The Loop Tryptophan and Its Neighbors: A Nanobody on a DUF551 Domain

A tryptophan sits in an exposed loop of our target, a bacterial DUF551 domain-containing protein, and much of this talk circles around it. The binder is a nanobody, and residues are numbered sequentially along each chain shown. Every structure here is a computer model, and each verdict on binding is read from those models, not from an experiment.

Target sequence: MKIEIEQIIIDHFDRKLSLGEAVTKILRLCNVSGWVAYDCNKPGTRPKAYGKYFVCRKDGKIHWETWNGSGWAYNEKVITHWQEVEPPSH

Starting binder: QVQLVESGGGSVQAGGSLRLSCAASGSDFVFQIVGWFRQAPGKEREGVAALLVGYGKTYYADSVKGRFTVSLDNAKNTVYLQMNSLKPEDTALYYCAALVFPISGSSSSKFSFYWGQGTQVTVSA

Predicted complex (target, then binder):
């Protein structure tokens, strides 16, 4: 996620992407599905299954994180949102 | 929602300096990317500077490297562009832009770009 976003920014400054193309690519990358606001005290806000999810943290970082069925494997205290992402078909 | 309001534009002679500010207001949010863009008469809008906030990485157009510095004051929700050694070629309408993510509100949480209305910078020879 970070590497892909950085490359889009670089490509814009290298004139390989227009501003509109860069903005469109970033928005698609960040909003693959709907983001869910996580509250450890609200079961309806938890992932339904063990697995890896995209997460957003209080500091704005986005990365893969494992939901172990009852909590996030790492970064539990700073994860604010998660997103279920289907693997690319290609 | 987030609003971005630029200020600090104006007229200055070549070699001078200006500091642009972009104050962000609205619901609670986290900055992901902040940037400055400009549009000169008869030209397309182009990137000037960008900051990838969580990682502290900055990017500049070749034409402004060494002269312009982008920064962010998270406590004030304000993005800055320090412009030094200004040239007539820097004359343009300057826009700030930000990719943000809201901290609260579950029903419409997504990354969104917001743009300011722009502030005019005019550099005379």
């Amino acid at each position: 996620m970070k590497i892909e976003i950085e490359q889009i920014i670089i490509d814009h400054f290298d004139r390989k992407l227009s501003l509109g193309e860069a903005v469109t690519k970033i928005l698609r990358l960040c909003n693959v599905s709907g983001w869910v606001a996580y509250d450890c005290n609200k079961p309806g806000t938890r992932p339904k299954a063990y697995g890896k999810y995209f997460v957003c943290r209080k500091d704005g970082k986005i990365h893969w994180e494992t939901w172990n069925g009852s909590g996030w494997a790492y970064n539990e205290k700073v994860i604010t949102h998660w997103q279920e992402v289907e693997p690319p078909s290609h | 929602q987030v609003q971005l309001v630029e200020s600090g534009g104006g007229s200055v002679q070549a070699g001078g300096s200006l500091r642009l500010s972009c104050a962000a207001s609205g619901s609670d949010f986290v900055f992901q990317i902040v940037g400055w863009f400009r549009q000169a008469p008869g030209k397309e809008r182009e990137g000037v500077a960008a900051l990838l906030v969580g990682y502290g990485k900055t990017y500049y157009a070749d034409s402004v490297k060494g002269r312009f510095t982008v920064s962010l004051d998270n406590a004030k929700n304000t993005v800055y562009l320090q412009m030094n050694s200004l040239k007539p070629e820097d004359t343009a309408l300057y826009y700030c832009a930000a990719l943000v993510f809201p901290i609260s509100g579950s029903s419409s949480s997504k990354f969104s770009f917001y743009w300011g209305q722009g502030t005019q910078v005019t550099v005379s020879a």

The tryptophan is W35 of the target. In the starting model, two phenylalanines from the binder's CDR3, F101 and F111, pack against it. F101 also touches the target's C56 and H81, while F111 reaches C30 and I62. Further along, the binder's F113 meets a greasy helical patch of V23, I26 and L27. CDR2 covers another helix, where Y59 and K57 both engage the target's E6. Before each result, try guessing it.

1. Trial 1 brings three mutations, A50E, Y59R and F113V. In CDR2, A50 packs on the target's F13, and Y59 hydrogen-bonds to E6 while packing on E6, I9, I10 and F13. In CDR3, F113 fills the V23, I26 and L27 patch. Computationally, the binder carrying A50E, Y59R and F113V binds far less favorably than the current lead, which is still the starting design. The model finds no trustworthy placement, so there are no new contacts to read. Putting two charged side chains where A50 and Y59 met F13 probably hurts, but the three mutations can't be separated.

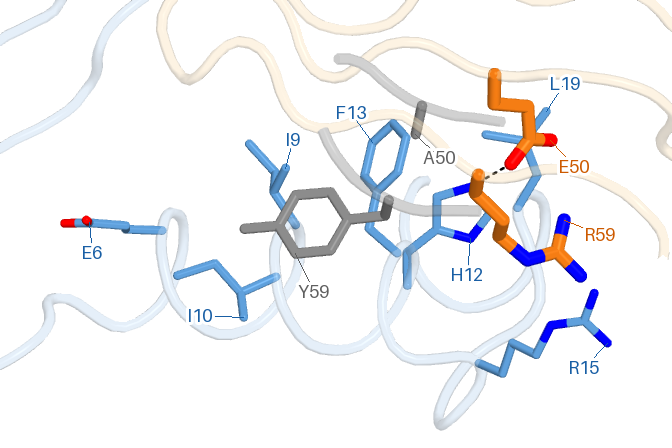
Close-up of A50E and Y59R near the target's E6, I9, I10 and F13, with the old side chains in gray, the new ones in orange and the target's residues in blue. Here and below, any dashes link polar atoms that lie close in one sampled model; some don't hold up in repeat predictions, and the text doesn't count them.

2. Trial 2 is a single mutation, F101L. The old phenylalanine, in CDR3, packs on the target's W35, C56 and H81. Introducing F101L into the binder is predicted to increase its affinity for the target, so L101 is carried forward in a new current lead. The leucine keeps all three contacts. Nearby, the backbone of the binder's P102 now hydrogen-bonds to H81, and S109 pairs backbone to backbone with W35. A smaller greasy side chain likely suits this spot while letting the loop sit closer.

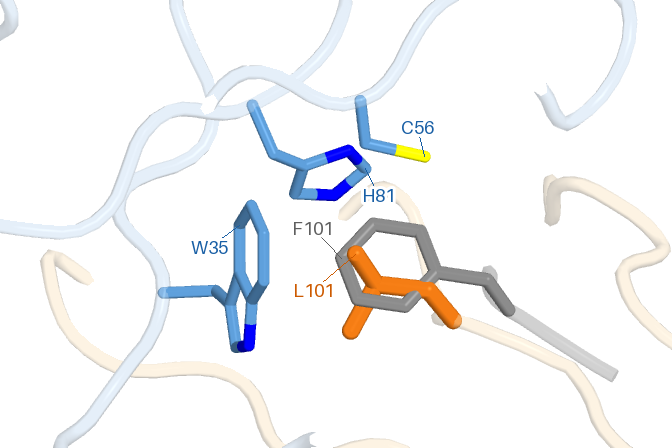
Close-up of F101L beside the target's W35, C56 and H81.

3. Trial 3 changes the far side of CDR3 with K110R. The lysine packs on the target's N31. With K110R, the predicted affinity of the binder for the target stays about where it was, and the current lead keeps its lysine. R110 still packs on N31 and adds a hydrogen bond to that residue's backbone. Both side chains are long and positively charged, which may be why the swap matters so little here.

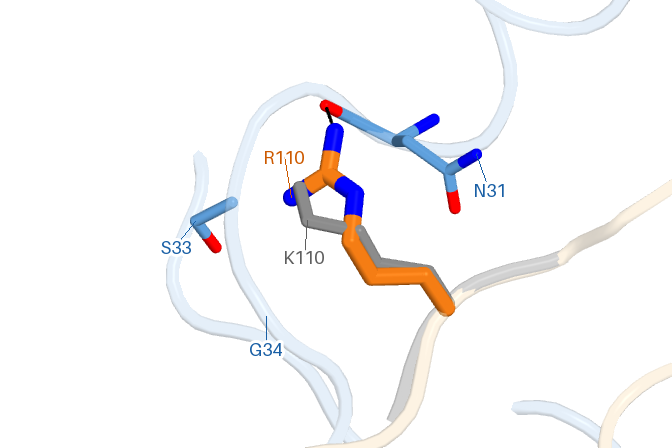
Close-up of K110R beside the target's N31, S33 and G34.

4. Trial 4 combines L52M, Y55V and I103P. In CDR2, L52 makes only slight contact with the target's K2, I5 and E6, while Y55 packs on K2 and K61 and its side chain hydrogen-bonds to the backbone of I62. In CDR3, I103 packs on H81. Binding-wise, the L52M, Y55V and I103P variant is predicted to be severely impaired against the current lead, which stands. No dependable pose emerges. Valine can't make the hydrogen bond that Y55 made, a likely part of the loss, though nothing here isolates it.

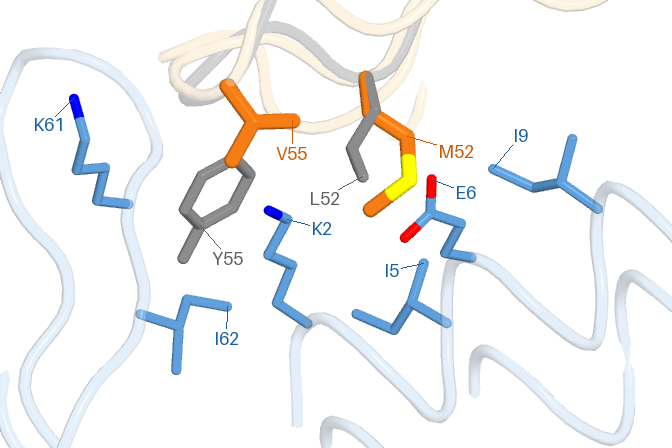
Close-up of L52M and Y55V, laid onto the earlier design's pose, near the target's K2, K61 and I62.

5. Trial 5 is S108A, in CDR3. The serine only grazes the target's G34 and W35. Computationally, the binder carrying S108A binds comparably to the current lead, which is kept. A108 still brushes W35 but no longer G34. Elsewhere, the binder's L99 picks up L27, while F113 lets go of I26 and L27. The serine had little contact to lose, which probably explains the small effect.

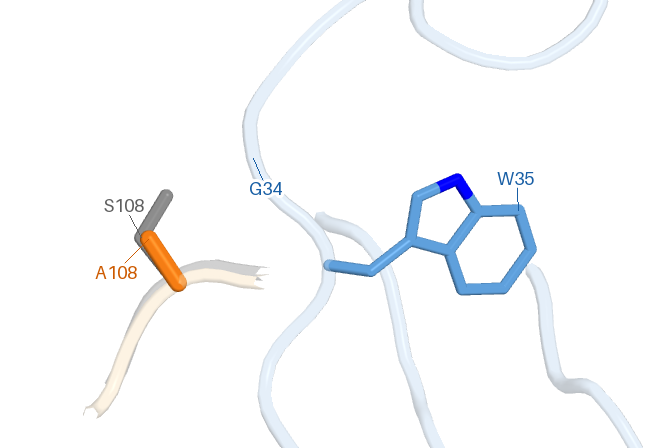
Close-up of S108A beside the target's G34 and W35.

6. Trial 6 returns to the helical patch with F113D alone. The phenylalanine packs on the target's V23, I26 and L27. Introducing F113D into the binder is predicted to decrease its affinity for the target sharply, and the current lead is unchanged. The model can't settle on a pose. A negative charge facing three greasy side chains is the likely culprit, and this time no other mutation shares the blame.

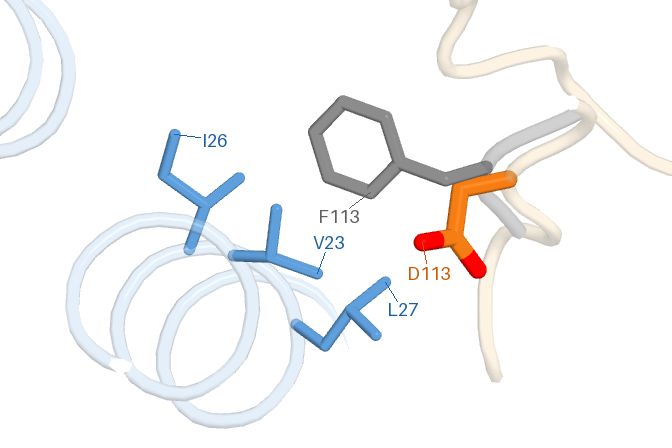
Close-up of F113D, laid onto the earlier design's pose, near the target's V23, I26 and L27.

7. Trial 7 joins F31I, L101F and F113D. F31, in CDR1, lightly touches the target's D59 and G60. L101 packs on W35, C56 and H81, and F113 on V23, I26 and L27. With F31I, L101F and F113D, the predicted affinity of the binder for the target falls far below that of the current lead, which stays in place. Again there is no reliable pose. F113D alone was enough to cause such a drop, so this trial says little about the other two positions.

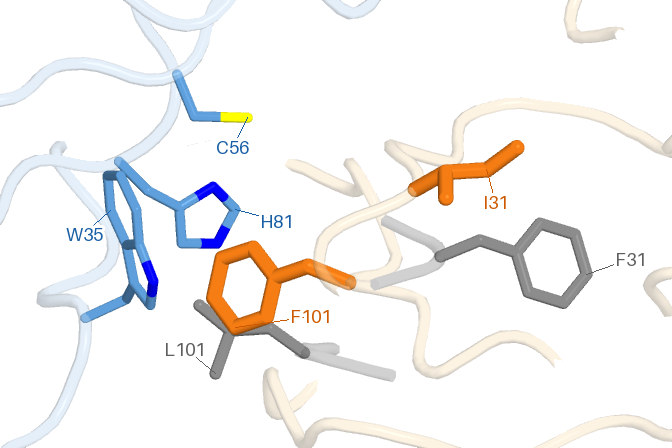
Close-up of F31I and L101F, with the target's W35, C56 and H81.

8. Trial 8 pairs S104Y with F111R, both in CDR3. S104 hardly meets the target's A37. F111 packs on C30, W35 and I62, and its backbone hydrogen-bonds to N31. Binding-wise, the S104Y and F111R variant is predicted to be heavily impaired against the current lead, which remains. No pose can be trusted. A charged arginine among C30, W35 and I62 is a plausible cause, but S104Y came along with it.

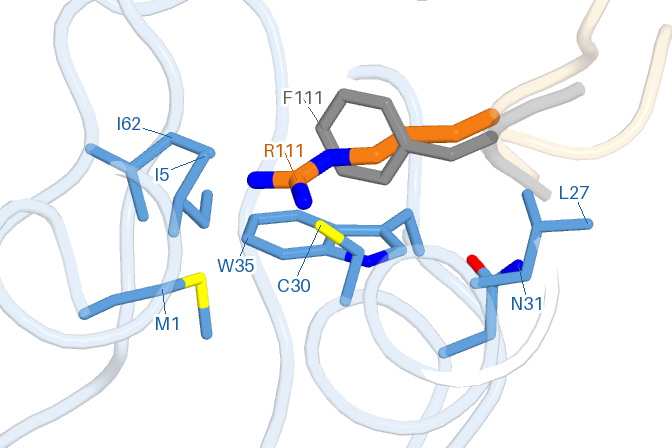
Close-up of F111R, laid onto the earlier design's pose, near the target's C30, N31, W35 and I62.

9. Trial 9 takes Q32S, Y55A and S109I. Q32, in CDR1, packs on the target's G60 and I62. Y55 packs on K2 and K61 and hydrogen-bonds to the backbone of I62, and S109 pairs backbone to backbone with W35. Computationally, the binder carrying Q32S, Y55A and S109I binds much less favorably than the current lead, which is retained. The model offers no firm pose. Alanine has neither the size nor the polar group of Y55, which probably costs something, though the share of each mutation is unknown.

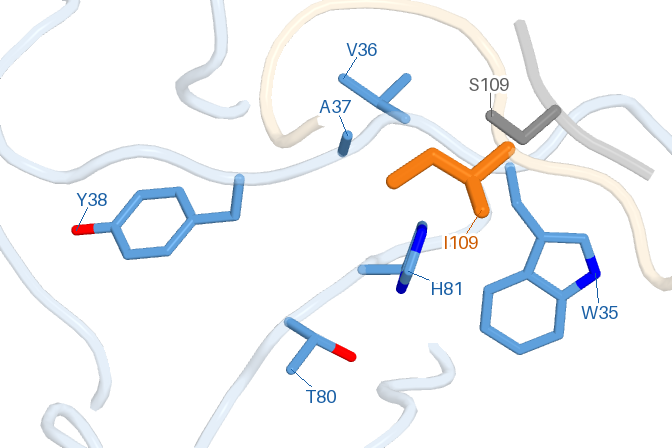
Close-up of S109I, laid onto the earlier design's pose, near the target's W35 and A37.

10. Trial 10 sets F31L, K57R and F111Y together. F31 lightly touches the target's D59 and G60, and K57 forms a salt bridge with E6. F111 packs on C30, W35 and I62, with its backbone bonded to N31. Introducing F31L, K57R and F111Y into the binder is predicted to decrease its affinity for the target drastically, and the current lead holds. There is no convincing pose. The result is puzzling, since K57R keeps the positive charge and F111Y keeps the ring, and the contacts don't explain it.

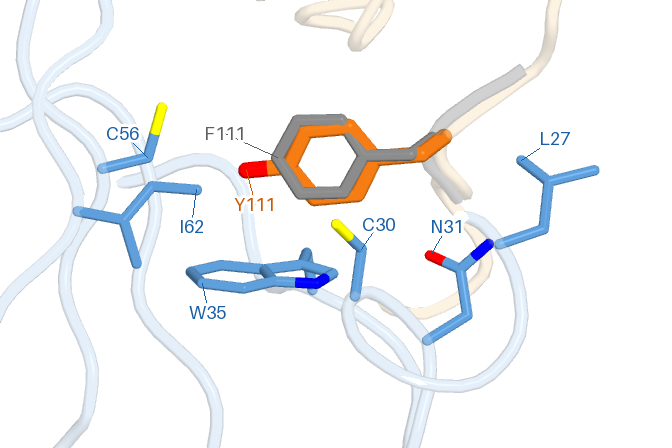
Close-up of F111Y, laid onto the earlier design's pose, near the target's C30, N31, W35 and I62.

11. Trial 11 has F31L again, now with K57N and S108T. The old residues are familiar: F31 lightly touching D59 and G60, K57 in its salt bridge with E6, and S108 grazing G34 and W35. With F31L, K57N and S108T, the predicted affinity of the binder for the target rises, and all three are carried into a new current lead. L31 touches the target as lightly as before, N57 trades the salt bridge for a hydrogen bond to E6, and T108 now packs on G34 and W35. Elsewhere, V30 gains C56, I33 gains I5 and L52 gains K2. Threonine's extra methyl group may help beside W35, but the credit is shared.

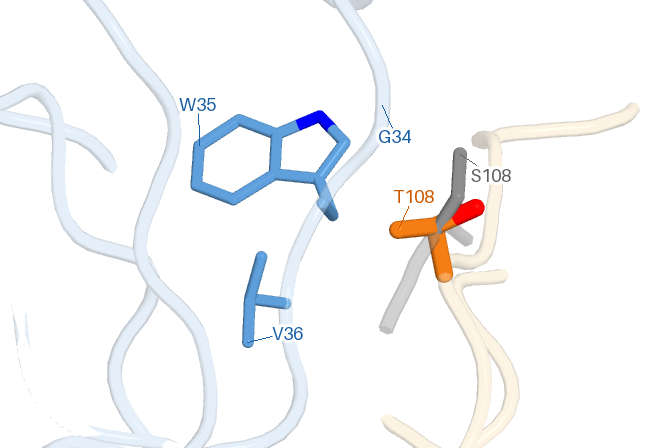
Close-up of S108T beside the target's G34, W35 and V36.

12. Trial 12 tests I33P and G54A. I33, in CDR1, packs on the target's I5, I9 and I26, and G54, in CDR2, pairs backbone to backbone with D59. Binding-wise, the I33P and G54A variant is predicted to be about unchanged from the current lead, which keeps its place. P33 holds only I9, and A54 packs on G60 and K61 in place of the D59 bond. L52 gains E6 and I9 but loses K2, and T108 loses W35. Gains and losses perhaps offset each other.

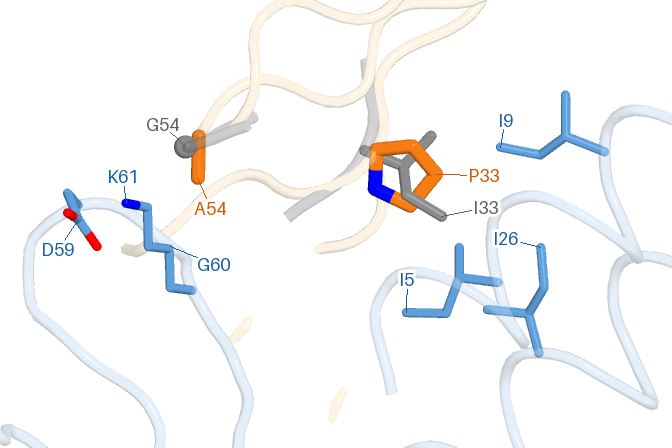
Close-up of I33P and G54A near the target's I5, I9, I26, D59, G60 and K61.

13. Trial 13 brings Q32L, V53A and K110R. Q32 now packs on the target's I62 alone, V53 lightly touches D59 and G60, and K110 packs on N31. Computationally, the binder carrying Q32L, V53A and K110R binds more favorably than the current lead, so all three are carried forward. L32 stays on I62, and A53 barely meets D59. R110 packs on N31 and hydrogen-bonds to the backbones of N31 and S33, while the backbone of G54 gains a bond to K61. Greasy leucine probably suits I62 better than polar glutamine does, though K110R and V53A may contribute.

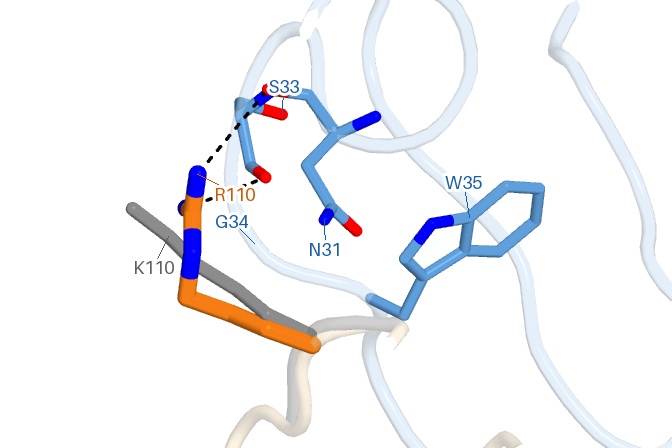
Close-up of K110R beside the target's N31, S33, G34 and W35.

14. Trial 14 changes two serines, S104T and S107G. S104 has slight contact with the target's A37, and S107 with W35 and A37. Introducing S104T and S107G into the binder is predicted to increase its affinity for the target, and both join the new current lead. T104 touches A37 no more than before, but G107 pairs backbone to backbone with it. Elsewhere, D28 forms a salt bridge with K58, I103 packs on K58, and the backbone of G105 bonds to K42, while R110 loses its bond to S33. Glycine's lack of a side chain may let the loop come close, though the two mutations were not tested apart.

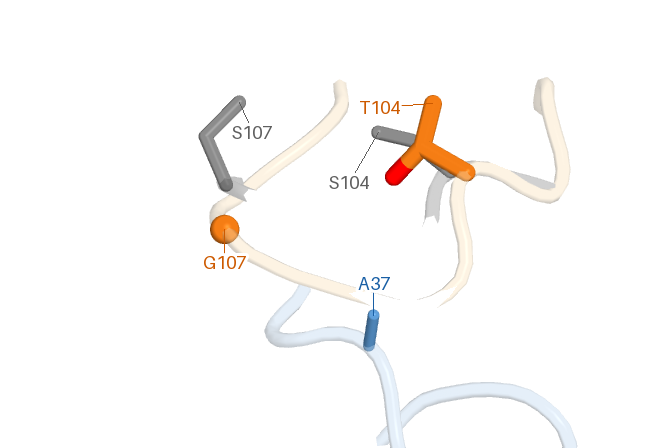
Close-up of S104T and S107G beside the target's A37.

15. Trial 15 puts L32Q and T108S, both returns to the starting residues, alongside F111Y. L32 packs on the target's I62, T108 on W35 and V36, and F111 on C30, W35 and I62 with its backbone bonded to N31. With L32Q, T108S and F111Y, the predicted affinity of the binder for the target falls steeply below the current lead, which stays. Q32 and S108 hold no steady contact. Y111 keeps C30, N31 and the backbone bond but loses W35 and I62, and the D28, V30 and I103 contacts with K58 and C56 go too. Earlier leads carried Q32 and S108 without such a collapse, so the polar group on Y111 is a suspect, not a proven cause.

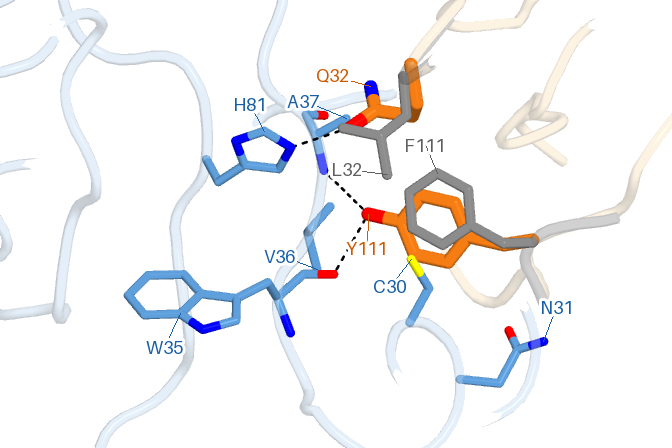
Close-up of L32Q and F111Y, with the old binder laid onto the new pose, near the target's C30, N31 and W35.

16. Trial 16 is G107W alone. The glycine, in CDR3, pairs backbone to backbone with the target's A37. Binding-wise, the G107W variant is predicted to be impaired against the current lead, which is not replaced. W107 packs on T45, but the A37 pairing is gone, as are the G105 bond to K42 and the T108 contacts with W35 and V36. Tryptophan is probably too bulky for this tight stretch.

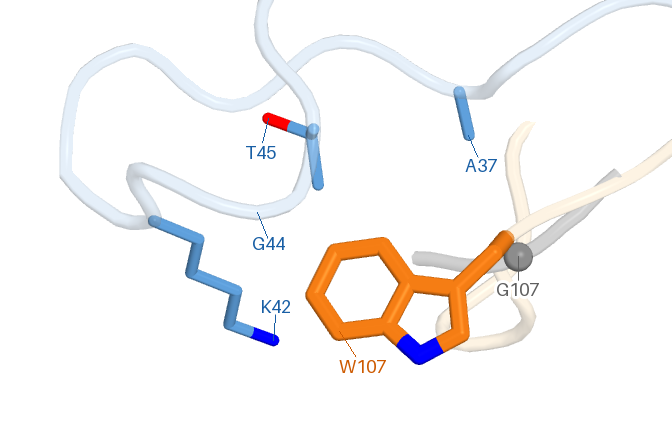
Close-up of G107W near the target's A37, K42, G44 and T45.

The overall best is therefore the lead from trial 14, predicted to bind far better than the starting design. It carries F31L, Q32L, K57N, V53A, F101L, S104T, S107G, S108T and K110R.

Final binder: QVQLVESGGGSVQAGGSLRLSCAASGSDFVLLIVGWFRQAPGKEREGVAALLAGYGNTYYADSVKGRFTVSLDNAKNTVYLQMNSLKPEDTALYYCAALVLPITGSGTSRFSFYWGQGTQVTVSA

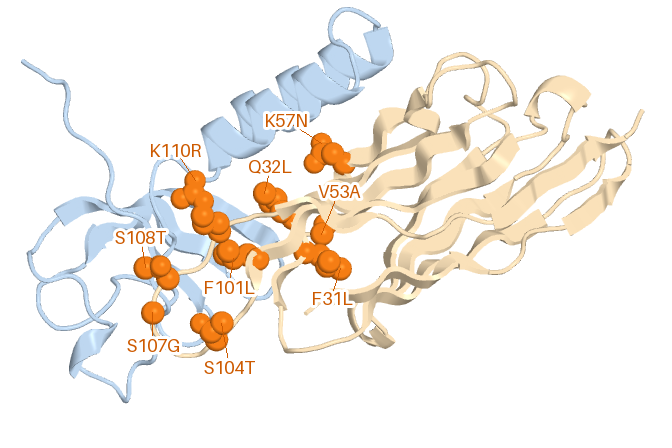
The whole final complex, with the target in pale blue, the binder in pale orange and the side chains that differ from the start as orange spheres.

So what does this target want from a binder? The predictions favor a greasy CDR3. Position 113 needs a large hydrophobic side chain against V23, I26 and L27, and a negative charge there is the clearest thing to avoid. Position 101 does better with leucine than with phenylalanine beside W35, C56 and H81. Phenylalanine looks best at 111, since every variant with arginine or tyrosine there fared far worse, though always in company. Position 107 favors glycine over bulky tryptophan, next to A37.

In CDR2, keeping Y55 and Y59 is the safer choice: each offers a ring plus a hydrogen bond, and the sets that replaced them failed, again in company. Position 57 should offer E6 a polar partner, and asparagine serves in the best design. Leucine at 32, threonine at 108 and arginine at 110 all sit in that design too, but their separate worth is less certain, and arginine alone made little difference.